Researcher: The target is a DUF2922 domain-containing protein from Lacticaseibacillus: MNNYVISLVYTNGANVKNTFRISGLTKEITEINALQALQQLPEIGGFVDATGEALFVNPIEADVTQTIKTIYKL

The starting nanobody, numbered sequentially along its chain, is: QVQLQESGGGLVQAGGSLRLSCAASGTDFIIISMGWYRQAPGKERELVAGIIDEGYINYADSVKSRFTISRDNAKNTVYLQMNSLKPEDTAVYYCAALILGDNVQDYWGQGTQVTVSS

Folding the sequences together gives this model.
């Protein structure tokens, strides 16, 4: 059973790093999907830091991690 | 395809409460983030609340402390608990979501009317 985790990494206007992680994905995450998520996350919800400045200002990277679990039995 | 369906709107007296629900249905999708927007007659649509998870929640200043957004990932549903309602909260409330399916794209519900009488 294959599981994917995508991490979307941003900095705000003061270069403070924030990472949003989506886990438990059994669907393969393509490069196109990862970049679309990175670009579009700022569009919904208007997320801001404690000072009211936008939280997801500078997209940095999308990291996709696949975990493969292989089970051997007698 | 994913569809968003709002429910829970209605007429309520000032000071009252309503709970809005937005359920996402479809096949093979993941909800990245969700939000509630509202549009009053003659005004532009405005953000009310957004949620990614418990660590990333935003509220418009006009609704802070009165409204609470929450998310039930098992049901693919977002809720907006609206307390201490005021006539100026009267609007059509829209659910919106950023969703990963075949592509990442935003989806919008058809809206539910909330009317707060004085």
């Amino acid at each position: 059973m294959n599981n994917y985790v995508i991490s979307l990494v941003y900095t705000n206007g003061a270069n403070v790093k924030n990472t949003f992680r989506i886990s438990g994905l059994t669907k393969e995450i393509t490069e196109i999907n990862a970049l679309q998520a990175l670009q579009q996350l700022p569009e919904i919800g208007g997320f801001v830091d404690a000072t009211g400045e936008a939280l997801f200002v500078n997209p940095i990277e999308a990291d996709v991690t696949q975990t493969i679990k292989t089970i051997y039995k007698l | 395809q994913v569809q968003l369906q709002e429910s829970g709107g209605g007429l309520v007296q000032a000071g009252g409460s309503l709970r809005l629900s937005c359920a996402a249905s479809g096949t093979d999708f993941i909800i990245i983030s969700m939000g509630w927007y509202r549009q009053a007659p003659g005004k532009e649509r405005e953000l009310v609340a957004g949620i990614i998870d418990e660590g990333y929640i935003n509220y418009a200043d006009s609704v802070k402390s009165r409204f609470t957004i929450s998310r039930d990932n098992a049901k693919n549903t977002v809720y907006l608990q609206m307390n201490s309602l005021k006539p100026e909260d009267t609007a059509v409330y829209y659910c919106a979501a950023l969703i990963l399916g075949d592509n990442v794209q935003d989806y919008w519900g058809q809206g539910t009317q909330v009317t707060v009488s004085s």

Modeller: Every structure and binding outcome here comes from prediction, and none from measurement.

Researcher: The first trial makes L100->E/N103->Y in the binder's CDR3. What happens?

Modeller: Predicted binding is far weaker, so the starting design remains the template. In it, binder L100 rests against target N33, and binder N103 hydrogen-bonds to target Q36, both on a helix. With a charge at one position and a bulky ring at the other, the binder cannot be placed reliably. Either edit could be responsible.

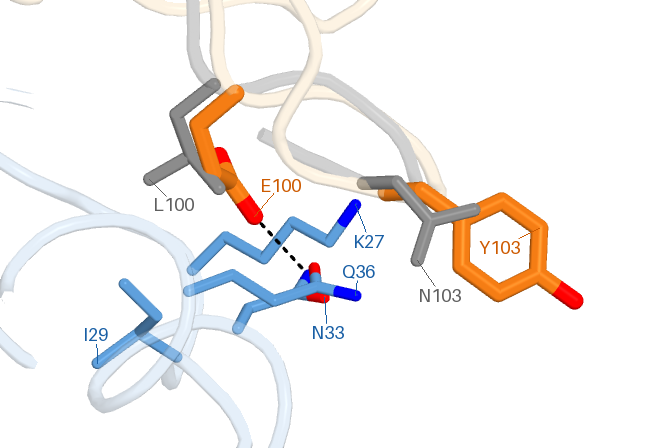
L100->E/N103->Y near target K27, I29, N33 and Q36, with old side chains gray, new ones orange and target residues blue. Dashes in these pictures mark polar contacts in a single prediction; some don't hold up in repeat predictions, and the text doesn't count them.

Researcher: What about I52->L/V104->L, in CDR2 and CDR3?

Modeller: The pair is expected to reduce affinity greatly and is discarded. In the template, binder I52 meets target F20, F47 and F56, while binder V104 lies against target N33, Q36 and A37, its backbone hydrogen-bonding to Q36 and Q40. Both edits preserve hydrophobic character, yet no dependable complex emerges to show which is at fault.

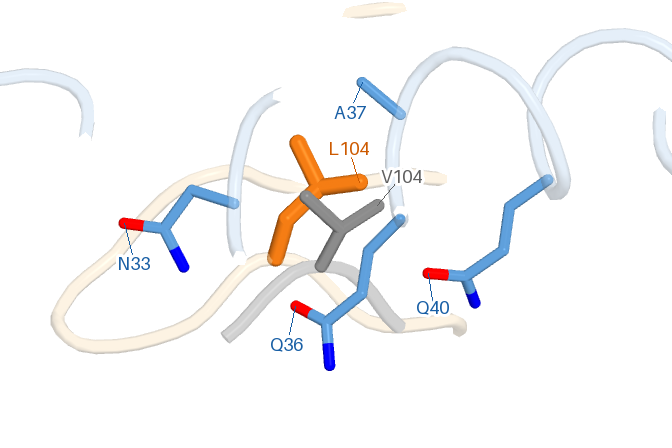
V104->L beside target N33, Q36, A37 and Q40.

Researcher: And I52->L on its own?

Modeller: That gives a predicted gain and becomes the template. Leucine keeps the contacts with the three target phenylalanines and also reaches target L41. Its different branching may suit this hydrophobic patch, even though binder D28 loses its salt bridge to target K27. This also points to V104->L as the trouble in the previous pair, perhaps because a longer side chain crowds the helix.

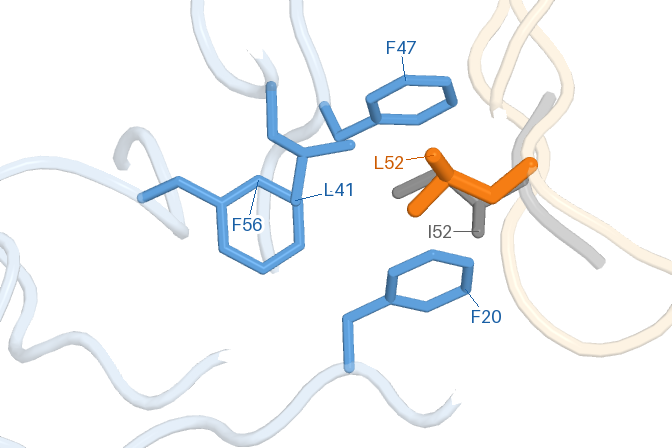
I52->L among target F20, L41, F47 and F56.

Researcher: How does S33->P/L52->P fare, in CDR1 and CDR2?

Modeller: Predicted binding is weaker, and the template stands. Binder S33 only grazes target I44 and F47, whereas P33 meets target I22. Binder P52 holds none of leucine's hydrophobic contacts. The binder shifts, and its N58 loses hydrogen bonds to the backbone of target G45 and G46. Proline restricts the backbone, so either edit might also reshape its loop.

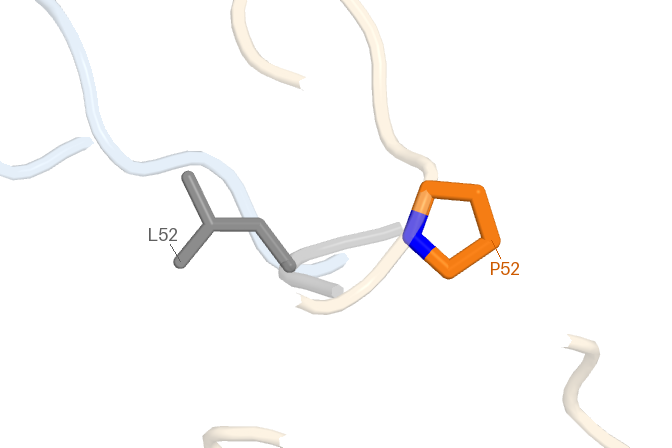
L52->P, with the earlier binder overlaid on the new pose.

Researcher: What does Y56->R do in CDR2?

Modeller: It brings a predicted loss, so tyrosine stays. Binder Y56 lies against target F20 and L55 and hydrogen-bonds to the backbone of target T19. Arginine merely brushes T19. A flexible, charged side chain is probably a poor substitute for a ring on this nonpolar surface.

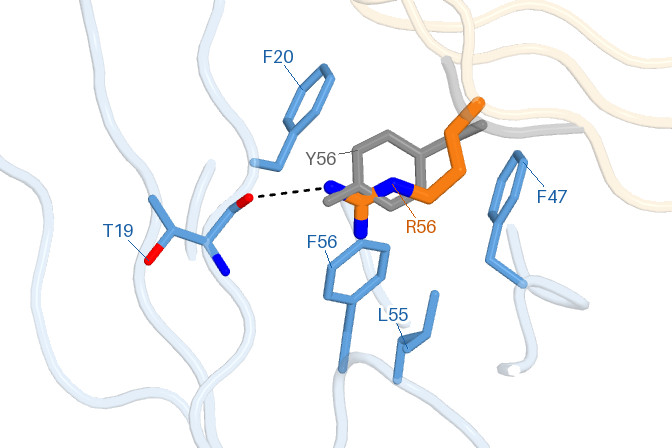
Y56->R with target T19, F20, F47, L55 and F56.

Researcher: What comes of D102->L in CDR3?

Modeller: The predicted loss is large, and the edit is dropped. Either residue hydrogen-bonds through its backbone to target N33, but the neighbours change. Binder N103 lets go of target Q36, and binder V104 loses its backbone hydrogen bond to target Q40. Binder D28 regains its salt bridge to target K27 without making up the difference. Aspartate may help hold CDR3 in a shape that fits the helix.

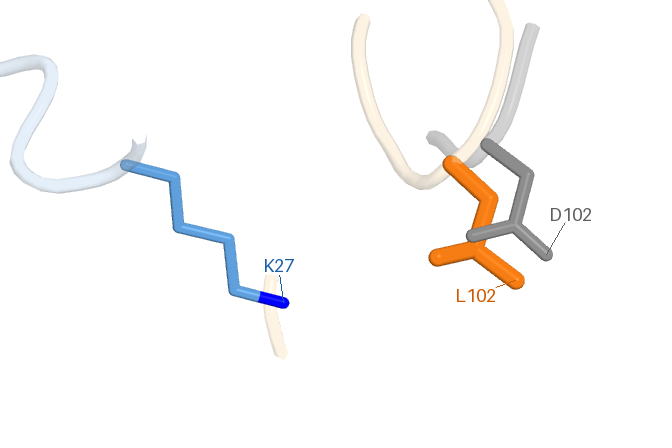
D102->L near target K27.

Researcher: Next is I32->L/G50->T, spanning CDR1 and CDR2.

Modeller: Predicted binding is much weaker, so neither is kept. Binder L32 retains isoleucine's contact with target I22 and adds A37. Binder T50 presses against target G45 and F47, which glycine hardly reaches. Nearby, the hydrogen bond from binder Y37 moves from the backbone of target G45 to that of I44. Threonine may crowd this loop, but the edits are not separated, and added contact need not mean a better fit.

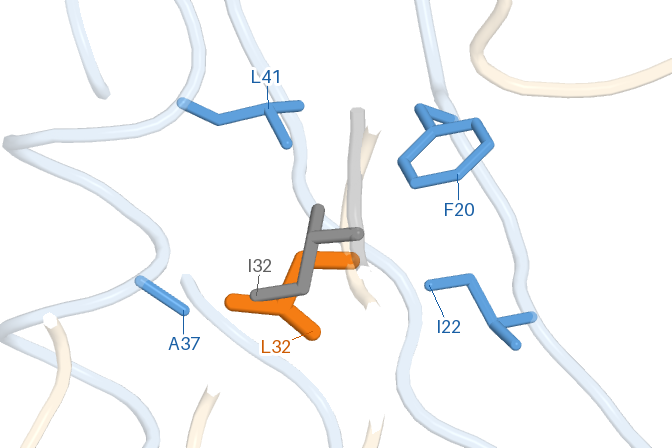
I32->L beside target F20, I22, A37 and L41.

Researcher: How about I51->V/L98->F, in CDR2 and CDR3?

Modeller: These are expected to reduce affinity sharply, leaving the template as it is. Binder I51 only skims target F47, while binder L98 sits against target Q40 and L41. The variant has no trustworthy placement. A phenyl ring might be too bulky against the helix, although an effect of valine on CDR2 cannot be excluded.

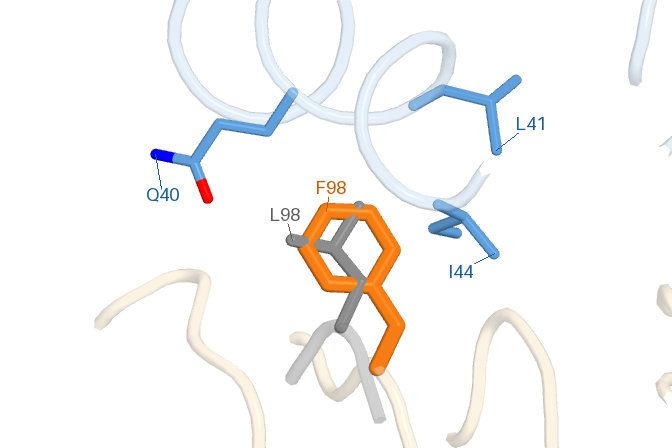
L98->F with target Q40, L41 and I44.

Researcher: What is the result of L100->I in CDR3?

Modeller: Predicted binding is essentially unchanged, and the template keeps leucine. Both isomers rest on target N33, so this position seems tolerant of either branching. Binder D28 and I30 pick up contacts with target K27, including a salt bridge from D28, with no evident benefit.

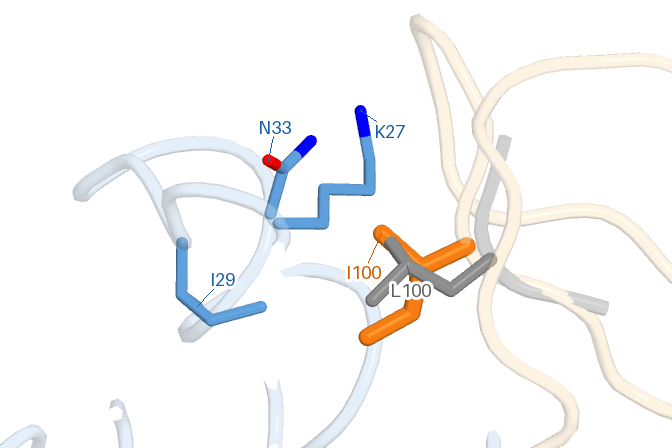
L100->I near target K27, I29 and N33.

Researcher: And L52->N in CDR2?

Modeller: A large predicted loss rules it out. Binder L52 touches target F20, L41, F47 and F56, whereas asparagine keeps only F20. The two side chains have similar outlines, but an amide is costly to bury without hydrogen-bond partners, which probably makes it unsuitable for this patch.

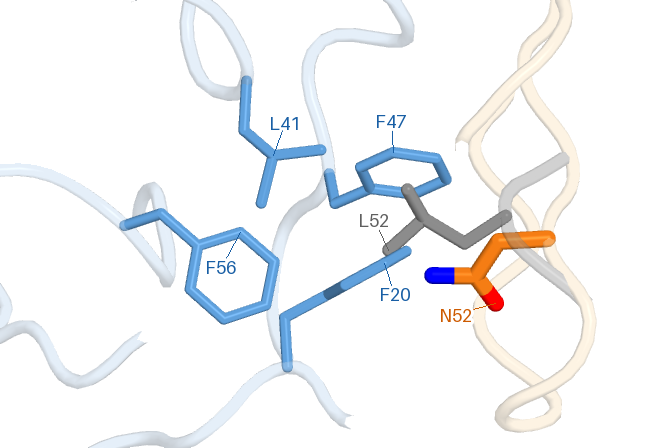
L52->N among target F20, L41, F47 and F56.

Researcher: What follows from L98->T/G101->D, both in CDR3?

Modeller: The pair is expected to reduce affinity and is not carried forward. Binder L98 sits against target Q40 and L41, but the shorter threonine scarcely reaches Q40 and I44. Binder D101 makes a backbone hydrogen bond to target K27, which glycine only grazes, while binder V104 loses its own to target Q40. Lost packing along the helix may outweigh the new bond, though replacing a flexible glycine could also matter.

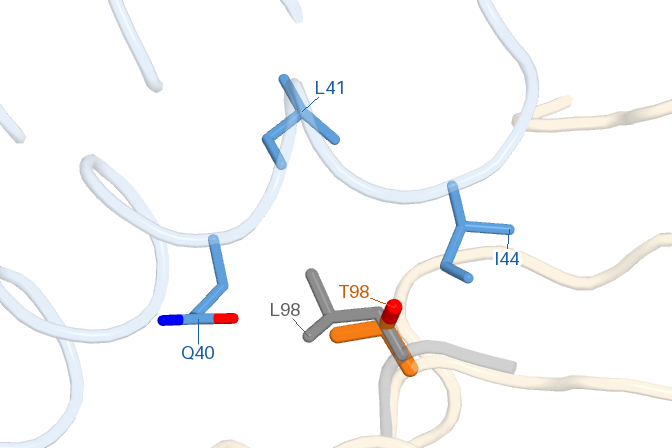
L98->T beside target Q40, L41 and I44.

Researcher: What about S33->M/Y56->G, in CDR1 and CDR2?

Modeller: Predicted binding is weaker, so the template is unchanged. Binder M33 settles against target I44 and F47, where serine makes only glancing contact. Binder G56, however, gives up tyrosine's contacts with target T19, F20 and L55, and binder L52 loses target F56. Removing the ring is the likelier cause, given Y56->R, but this trial does not isolate it.

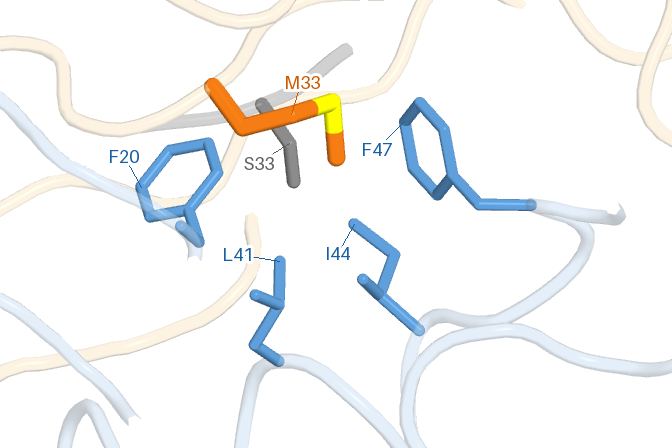
S33->M with target F20, L41, I44 and F47.

Researcher: How does D53->N/E54->D in CDR2 turn out?

Modeller: It is expected to enhance affinity, and both edits join the template. Before, binder D53 just brushes target F20 and R21, and binder E54 has no lasting contact. Now N53 lies against target F20 and I22 and hydrogen-bonds to the backbone of target S23, while D54 also meets F20. Binder N58 loses its bonds to the backbone of target G45 and G46. A neutral amide may approach the hydrophobic strand more easily than a carboxylate, though the credit belongs to the pair.

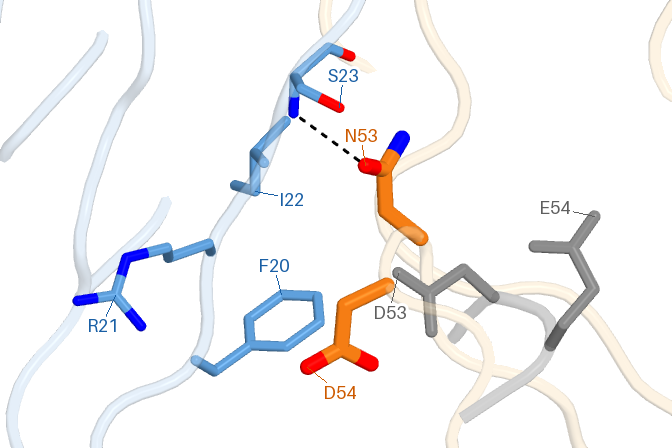
D53->N/E54->D along target F20, R21, I22 and S23.

Researcher: Next comes I32->V/L52->I, in CDR1 and CDR2.

Modeller: Predicted binding is far weaker, and both are set aside. In the template, binder I32 contacts target F20 and I22, and binder L52 contacts target F20, F47 and F56. The variant yields no reliable complex. Shortening one side chain and rebranching another, both beside F20, might loosen their shared packing.

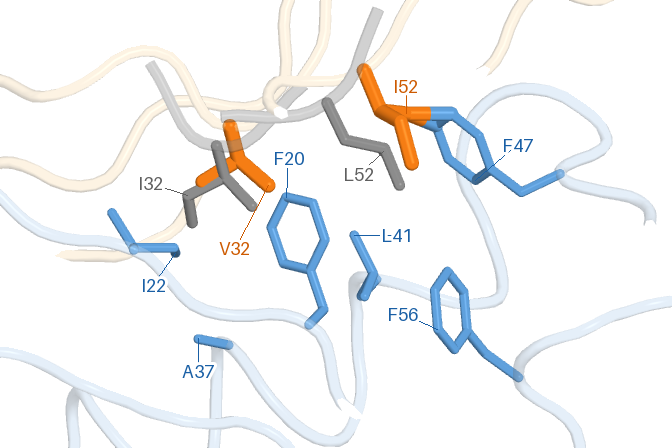
I32->V/L52->I with target F20, I22, A37, L41, F47 and F56.

Researcher: How does L52->Y in CDR2 compare with the template?

Modeller: It is expected to reduce affinity greatly and is not kept. Binder L52 fits among target F20, F47 and F56, whereas tyrosine leaves the binder without a credible placement. Its ring and hydroxyl are probably too bulky or polar for that space.

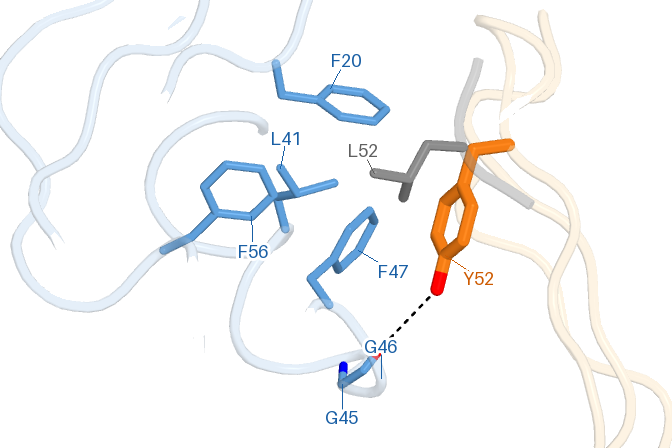
L52->Y among target F20, L41, G45, G46, F47 and F56.

Researcher: What does I32->V do alone?

Modeller: It gives a predicted loss, less severe than that of I32->V/L52->I, and isoleucine stays. Valine still touches target F20 and I22, so its own contacts do not explain the result. Elsewhere, hydrogen bonds from binder Y37 to target I44 and from binder N103 to target Q36 disappear, suggesting altered seating. The comparison implies that L52->I adds to the damage in the pair.

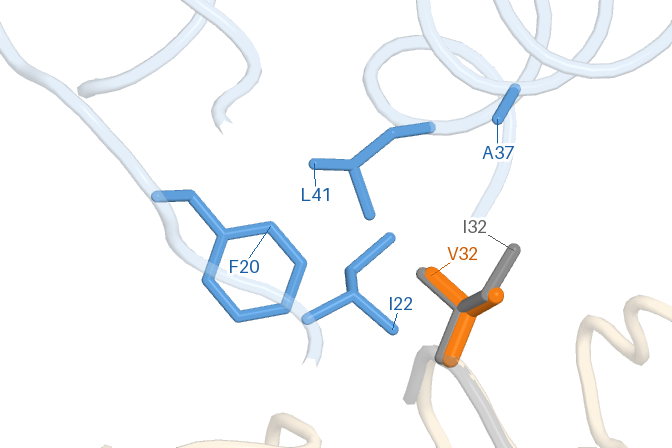
I32->V beside target F20, I22, A37 and L41.

Researcher: How does S33->M/N58->S fare, in CDR1 and CDR2?

Modeller: Predicted binding is stronger, making this the template. Binder S33 touches target F47, while methionine covers both I44 and F47. Binder S58 keeps asparagine's contact with F47 and its hydrogen bond to the backbone of target V48, though it no longer packs against V48. Binder W108 also gains contact with target I44. Fuller hydrophobic coverage is a plausible reason, but neither edit is tested alone. The result supports suspecting Y56->G in the earlier pairing with methionine.

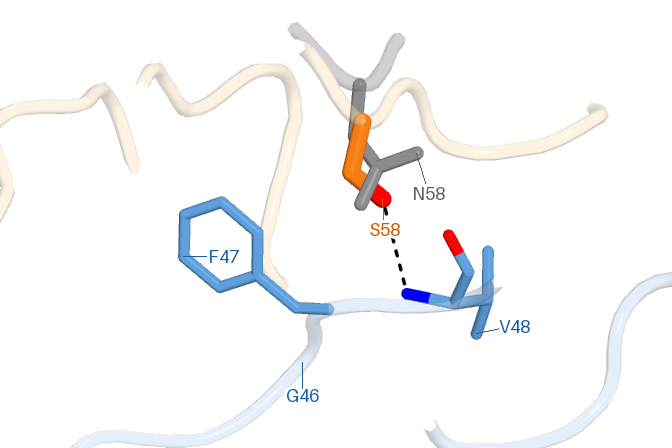
N58->S beside target G46, F47 and V48.

Researcher: And I32->F/G101->L, in CDR1 and CDR3?

Modeller: There is a predicted loss, and the template holds. Binder F32 keeps target I22 but trades F20 for A37. Binder L101 forms a backbone hydrogen bond to target K27, which glycine only skims, while binder D102 loses its salt bridge to that lysine. Either a poorly fitting ring or a rearranged CDR3 could account for it.

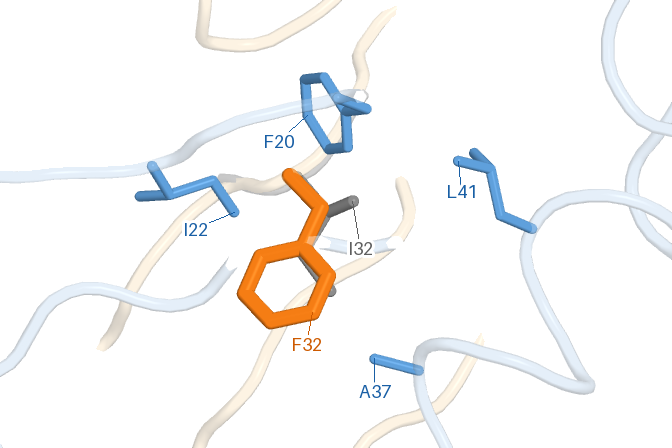
I32->F near target F20, I22, A37 and L41.

Researcher: Which design is best overall?

Modeller: The one carrying S33->M/I52->L/D53->N/E54->D/N58->S. Its predicted binding is far stronger than the starting design's, and its interface is modelled with confidence. Its sequence is: QVQLQESGGGLVQAGGSLRLSCAASGTDFIIIMMGWYRQAPGKERELVAGILNDGYISYADSVKSRFTISRDNAKNTVYLQMNSLKPEDTAVYYCAALILGDNVQDYWGQGTQVTVSS

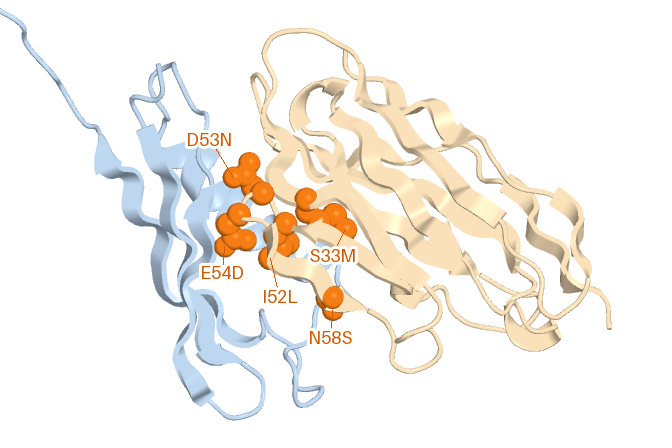
The whole final complex, with the target pale blue, the binder pale orange and side chains that differ from the start as orange spheres.

Researcher: What does this target want from a binder?

Modeller: The predictions favor closely fitted hydrophobic side chains around target F20, I22, I44, F47 and F56: leucine at binder position 52, isoleucine at 32, tyrosine at 56, and methionine at 33 paired with serine at 58. They favor binder N53 with D54, and hydrogen bonds from binder Y37, N53 and S58 to the target backbone. Along the target helix, they favor keeping binder L98, D102, N103 and V104, with leucine or isoleucine at 100.

They disfavor polar or bulky replacements at binder 52, shortening 32, removing the ring at 56 and putting leucine at 102. From paired edits, they also caution against prolines at 33 and 52, enlarging 104, resizing 98 and replacing the glycines at 50 and 101.